Researcher: The target is dihydrofolate reductase from Mycoplasmatota: MINLIWAWDINRLIGSNQDLPWYYPEDLKYFKAVTLNKTVLMGRKTLDSILKRNKKPLPSRKNVVLSHQENVHDDVETIHDLKKYLLTHPNEDIFVIGGKSIFEQSIQYADKLYITEILKSYQGDIYLNDIDLSAFTLVSKTCQDDLCFCIYERKTTR

The starting design is an 88-residue minibinder: SSELFADIDDMELFGAVAFIERGALEELKKTGKKVKDLSKEEVVELMIKAIENGDISDEKKEFLKNIVKERYESLIEDVLDYLREKEQ

Co-folded model of the target and the binder:
């Protein structure tokens, strides 16, 4: 199953130059609960941000990075072809975790979207303005304080 | 050691460090000081001010202060690296 997971504010902001513009530990706990024991697939900048702060890849998950470079990290699988990986691993639950370019390239293959809506506006420079959700149906929305945890499923033709 | 007791959620650590880094930058801007002129004690002061001035609950402030205590040396270096990057 191919899943994308992100959080955005009311303007579709997702980040700022490897920064999180906000601090919502509730969303970070949700992210762990959803992705635990699964595959997490990311771009190099997202991996670098995780390594900088955590000093290691995300534990208890298979970490995969899309990069042109070889052997980026000993505990992370490096791949060079996103489409090939997604289509040749049908028995994995894959969560694409960012950044912008990887979300844009992978959404056409996604079965589900896990989107946290942050009900405030923040300052930043990385937006998902070009993401088209028309192929997906909202199937769950659970709100708590400033956050709504939304799940979308790809539409069936029935 | 803190490594043996890595009880903190990996994503909670990521979020906490990112918050402290951004907050420390905002506090540094108020002082007009350059990163090269900061002592370790001054970096810790910036981190604590960032937490105290944050628009977050007292429970979250206490959690973040505990992270500063548990990760003292490595967090100082992480914040310094972040501040140097933003100065350039």
């Amino acid at each position: 199953m191919i899943n994308l997971i992100w959080a955005w504010d009311i303007n579709r902001l997702i980040g700022s130059n490897q920064d999180l513009p906000w601090y919502y530990p509730e969303d970070l706990k949700y992210f762990k609960a959803v992705t635990l024991n699964k595959t997490v697939l990311m771009g190099r900048k997202t991996l670098d941000s995780i390594l900088k702060r955590n000093k290691k890849p995300l534990p208890s998950r298979k970490n995969v990075v899309l990069s042109h470079q070889e052997n980026v990290h000993d505990d992370v699988e490096t791949i060079h072809d996103l489409k090939k990986y997604l289509l040749t691993h049908p028995n994995e639950d894959i969560f694409v975790i960012g950044g912008k370019s990887i979300f844009e390239q992978s959404i056409q293959y996604a079965d589900k979207l896990y989107i946290t809506e942050i009900l405030k506006s923040y300052q930043g420079d990385i937006y998902l303005n070009d993401i088209d959700l028309s192929a997906f149906t909202l199937v769950s929305k659970t709100c708590q304080d400033d956050l709504c945890f939304c799940i979308y499923e790809r539409k069936t033709t029935r | 050691s803190s490594e043996l007791f890595a009880d903190i959620d990996d994503m909670e650590l990521f979020g906490a460090v990112a918050f402290i880094e951004r907050g420390a930058l905002e506090e540094l801007k108020k002082t007009g000081k350059k990163v090269k002129d900061l002592s370790k004690e001054e970096v810790v002061e910036l981190m604590i001010k960032a937490i105290e001035n944050g628009d977050i609950s007292d429970e979250k402030k206490e959690f973040l202060k505990n992270i500063v205590k548990e990760r003292y040396e490595s967090l100082i270096e992480d914040v310094l690296d972040y501040l140097r990057e933003k100065e350039q």

Where do they meet?

Modeller: Every structure and verdict on binding here comes from prediction, not measurement. The target offers hydrophobic side chains, including L20, L28, F31 and I50, beside a basic stretch containing K52, R53 and K55, with acidic D19 nearby. The binder engages them mainly through helices 1 and 3. Edited residues always belong to the binder, and their contact partners to the target. Each candidate is compared with the parent sequence, the best design so far.

Researcher: In helix 1, E12 forms a salt bridge with target K29. What does E12Y do?

Modeller: Predicted affinity is lower. Tyrosine rests against P25 and K29, which probably cannot compensate for losing the charge pair.

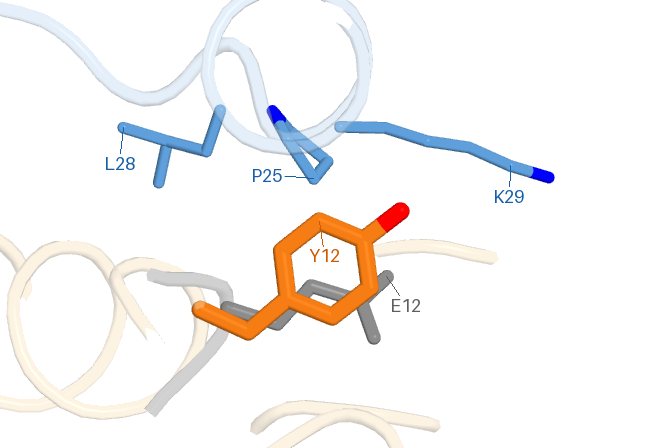
E12Y, with the old side chain gray, the new one orange, and target P25, L28 and K29 blue. Throughout, dashed lines are the polar contacts of just the one model drawn; a bond that most other predictions lack is treated as absent in the text.

Researcher: What about D9E, E12K, E21Y and Y82W? D9 grazes K32, E12 pairs with K29, E21 pairs with R53, and Y82 hydrogen-bonds to D19.

Modeller: This candidate is predicted to bind far worse and has no reliable placement. Removing two acids that face basic residues may contribute.

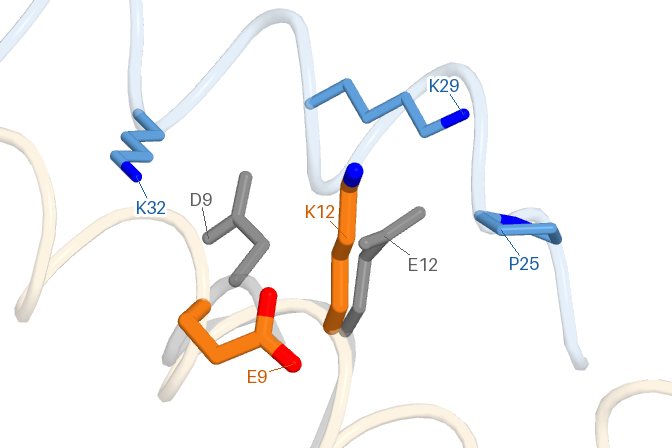
E12K and D9E overlaid on the parent's pose, near target P25, K29 and K32.

Researcher: And D10H, M11W, V17Q and R22N? D10 pairs with R61, M11 lies against L28 and F31, V17 touches R53, and R22 touches P21.

Modeller: Predicted affinity is much lower, and the pose is uncertain. A lost salt bridge or crowding by tryptophan could be responsible, but the edits cannot be separated.

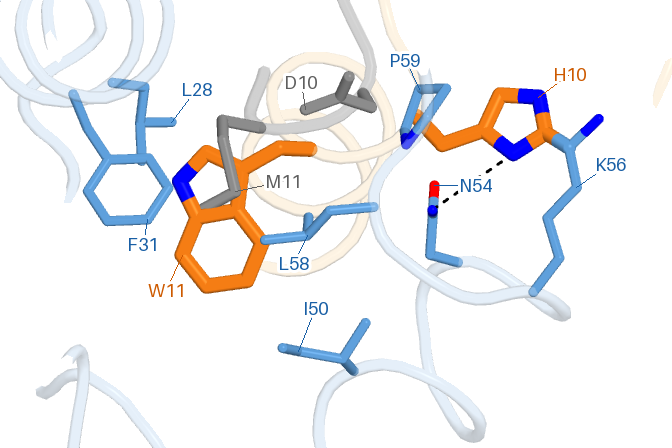
M11W and D10H near target L28, F31, N54 and P59.

Researcher: F14 sits among L20, S49, I50 and R53, while A16 brushes Y23. What if F14V and A16K accompany D10A and R22Y, at the R61 and P21 contacts?

Modeller: The set is predicted to be very harmful. No dependable pose emerges; one possibility is that valine underfills the space phenylalanine occupies.

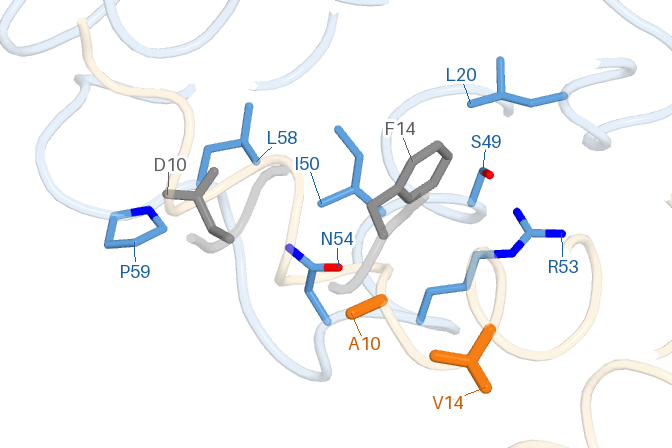
D10A and F14V overlaid on the parent's pose, near target L20, I50, N54 and P59.

Researcher: In helix 3, Y82 leans on D19 and hydrogen-bonds to it. How does Y82R fare?

Modeller: It is predicted to bind worse. Arginine bonds to the K52 backbone instead, bringing its charge close to K52 and R53. Binder F14 also loses L20 and I50, and V17 loses R53, suggesting that repulsion disturbs the wider fit.

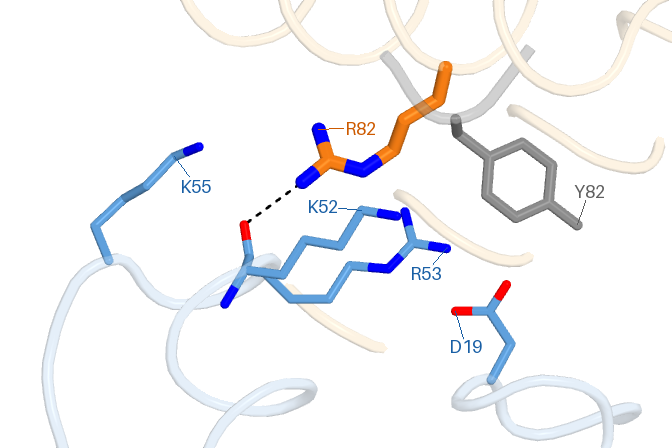
Y82R with target D19, K52, R53 and K55.

Researcher: Consider E12D, R22F, K60E and E85R. R22 touches P21, while E12, K60 and E85 form salt bridges with K29, E26 and K52, respectively.

Modeller: Together they lower predicted affinity. D12 switches to R61, F22 covers D19, L20 and P21, and E60 keeps only Y23. R85 faces the like charge of K52, plausibly part of the cost.

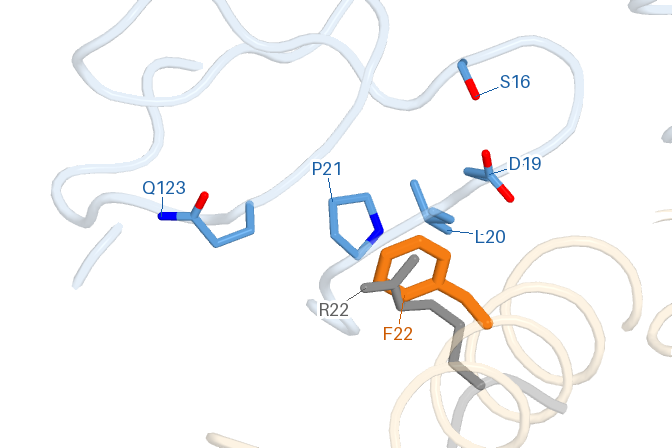
R22F beside target D19, L20 and P21.

Researcher: What of L13Y, F14T, V17E and A18Y? L13 skims R53 and N54, the others all contact R53, and F14 also reaches L20 and I50.

Modeller: Predicted binding is far worse, with no trustworthy pose. Making this hydrophobic face more polar while enlarging position 18 may spoil its fit.

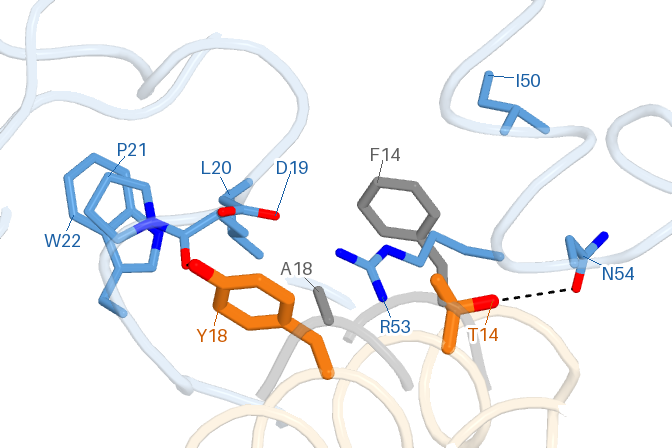
F14T and A18Y near target L20, I50 and R53.

Researcher: D78, in helix 3, forms a salt bridge with K55. What happens with D78N?

Modeller: Predicted affinity is much higher, and this becomes the parent sequence. N78 hydrogen-bonds to K55 and the K52 backbone, while binder L13 gains contact with N54. Unlike aspartate, asparagine can donate a hydrogen bond to a backbone carbonyl, which may outweigh the lost charge pair.

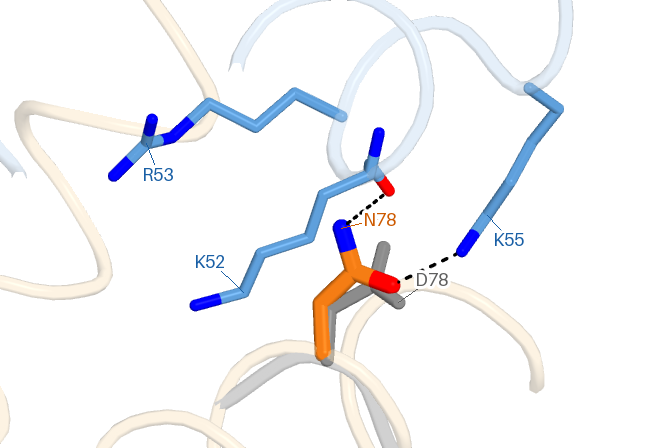
D78N beside target K52, R53 and K55.

Researcher: Loop residue D7 has no consistent target contact. What does D7N do?

Modeller: It is predicted to be harmful. N7 has no steady partner either, yet target N54 loses its contact with L13 and its backbone hydrogen bond with F14. Local contacts do not explain this.

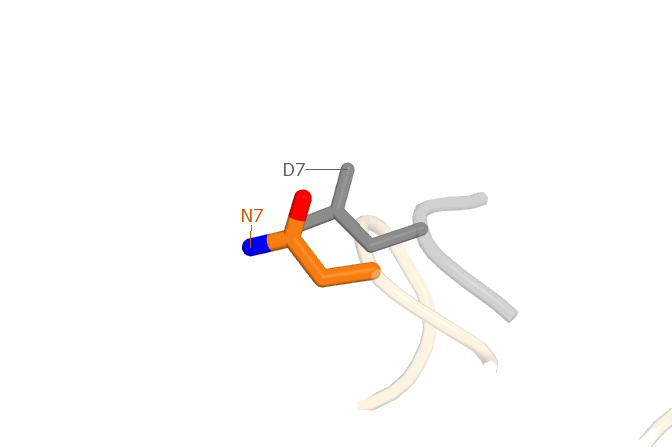
D7N, with no target residue close enough to show.

Researcher: E12 now only grazes P25, L28 and K29. How about E12K alone?

Modeller: Predicted affinity falls sharply. Lysine touches P25, and binder L13 loses N54. Since tyrosine also fares poorly here, negative charge near K29 probably helps even without a steady salt bridge.

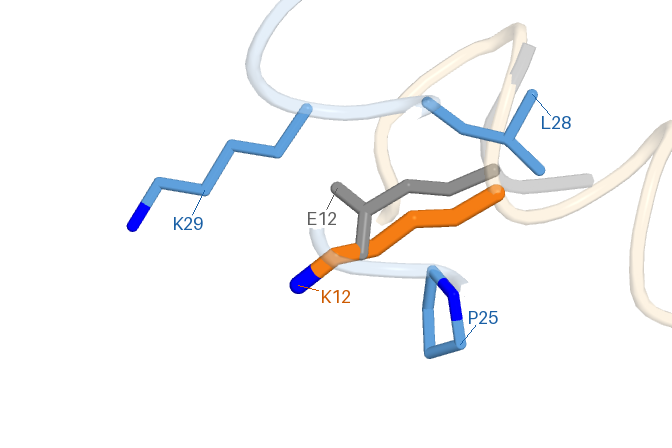
E12K near target P25, L28 and K29.

Researcher: K60, in helix 3, touches Y23 and P25 and pairs with E26. And K60Y?

Modeller: The edit is predicted to be harmless but brings no clear gain, so the parent sequence stays. Tyrosine keeps P25 and hydrogen-bonds to E26, apparently an even trade.

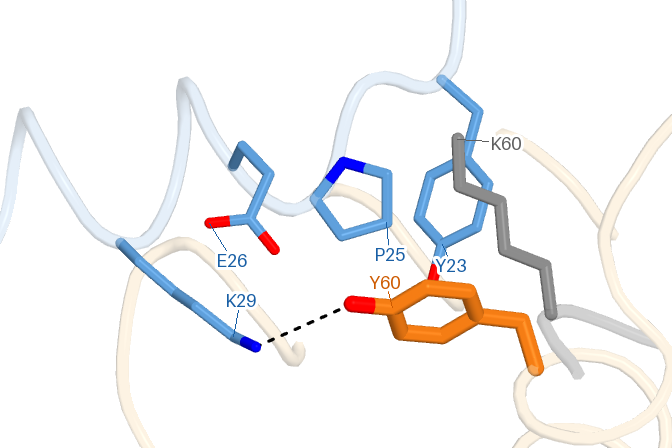
K60Y with target Y23, P25 and E26.

Researcher: What about L13E, A18V, N78Y and K86L? L13 touches N54, A18 touches R53, N78 bonds to K52 and K55, and K86 pairs with D19.

Modeller: This candidate is predicted to bind much worse, and its placement is unresolved. Replacing the N78 amide is a plausible cause, though not an isolated one.

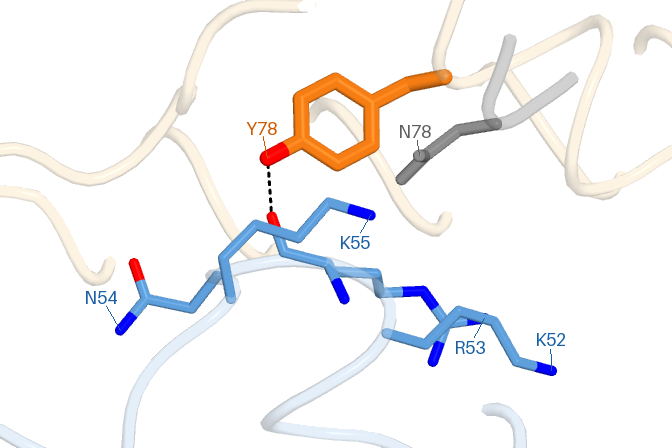
N78Y near target K52, N54 and K55.

Researcher: L13 rests against N54 from helix 1. What follows from L13K?

Modeller: Predicted affinity is lower. Lysine still touches N54, but binder N78 loses its bond to the K52 backbone. Added positive charge may sit poorly beside this basic stretch.

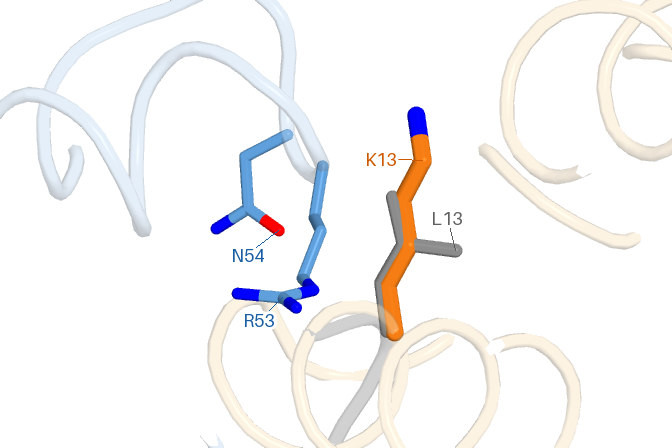
L13K beside target R53 and N54.

Researcher: R22, in helix 1, touches P21 and now hydrogen-bonds to the L20 backbone. How does R22K compare?

Modeller: Binding is predicted to be worse. Lysine only brushes those residues, and binder L13 loses N54. The charge is unchanged, so arginine's reach and hydrogen-bonding geometry probably matter.

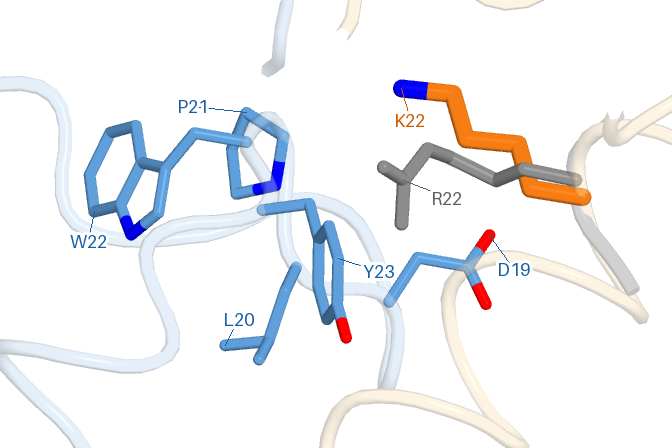
R22K near target L20 and P21.

Researcher: And V17F, A18P, L64K and Y82F? V17 and A18 contact R53, L64 contacts Y23, and Y82 bonds to D19.

Modeller: The combination is predicted to be very harmful, leaving no credible pose. Proline may distort helix 1, and phenylalanine lacks the hydroxyl for bonding to D19, but neither effect is isolated.

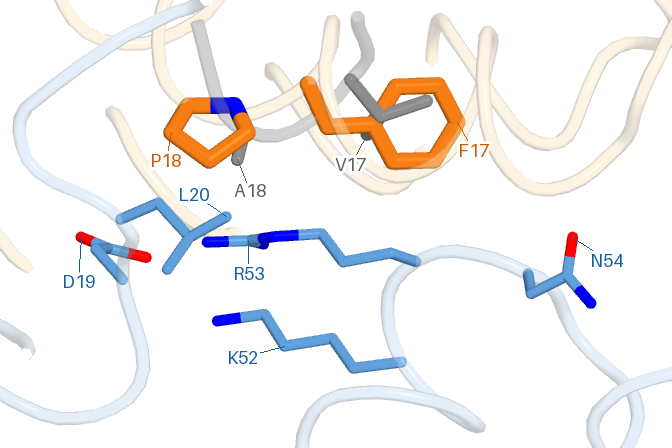
A18P and V17F near target D19, L20 and R53.

Researcher: What does Y82S do, at the tyrosine that touches and bonds to D19?

Modeller: Predicted affinity is far lower. Serine merely grazes K52. It has a hydroxyl, but seems too short to deliver it to D19.

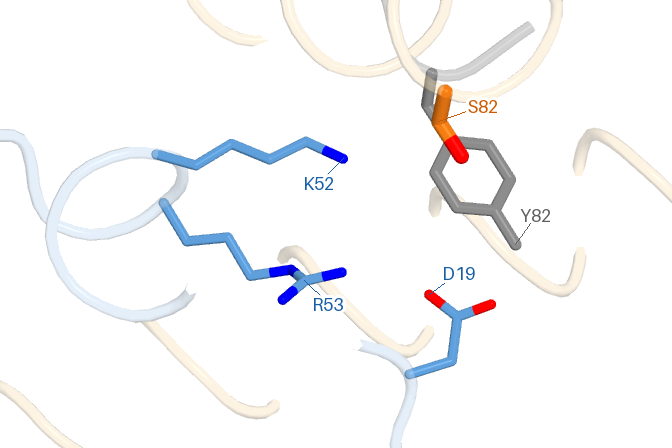
Y82S with target D19, K52 and R53.

Researcher: Consider V17I, A18V, V43A and K60D. V17 and A18 touch R53, V43 in helix 2 has no steady partner, and K60 contacts Y23, P25 and E26.

Modeller: This candidate is predicted to bind better and becomes the parent sequence. I17 keeps R53, V18 adds D19 and L20, and A43 still has no steady partner. D60 retains only Y23, and binder D10 loses P59. Fuller packing along helix 1 may outweigh those losses, though no single edit can take the credit.

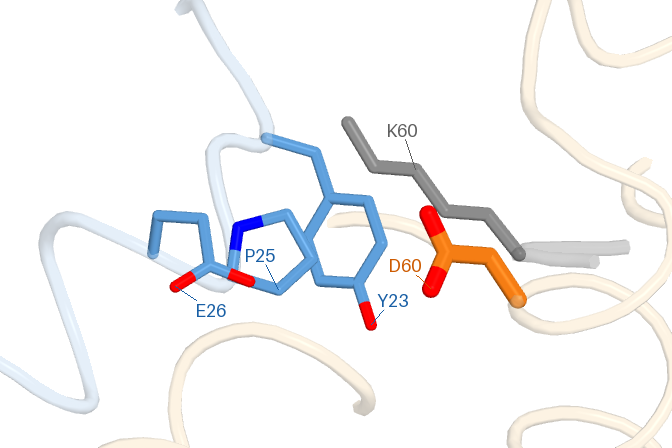
K60D beside target Y23, P25 and E26.

Researcher: Which design is best overall?

Modeller: The one carrying D78N, V17I, A18V, V43A and K60D. It is predicted to bind far better than the start, with a confidently modelled interface: SSELFADIDDMELFGAIVFIERGALEELKKTGKKVKDLSKEEAVELMIKAIENGDISDEDKEFLKNIVKERYESLIENVLDYLREKEQ

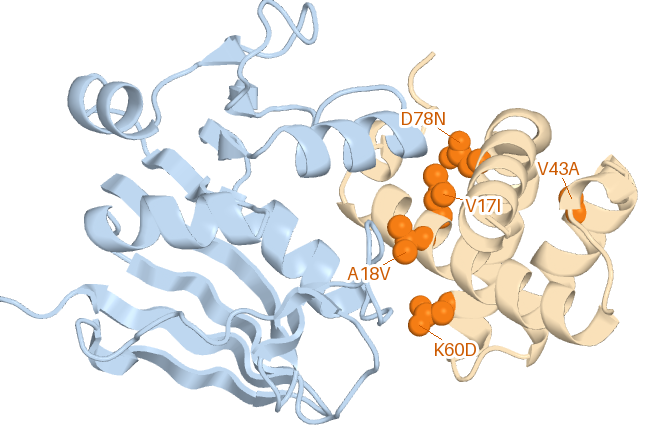
The final complex, with the target pale blue, the binder pale orange, and side chains changed from the start as orange spheres.

Researcher: What does this target want from a binder?

Modeller: The predictions favor a hydrophobic face on helix 1: M11 against target L28, F31 and L58, F14 against L20 and I50, and modest aliphatic side chains at 17 and 18 against R53. That evidence comes from contacts and combined edits.

Single edits support specific polar groups around this face: asparagine at 78 for target K52 and K55, tyrosine at 82 for D19, arginine at 22 beside L20 and P21, and acids at 7 and 12, which end up beside K32 and K29. Binder D10, E21, E85 and K86 supply further salt bridges, while position 60 can do without one.

The predictions argue against adding positive charge at binder positions 12, 13 or 82, shortening the side chains at 22 or 82, and, less certainly, shrinking F14 or putting proline into helix 1.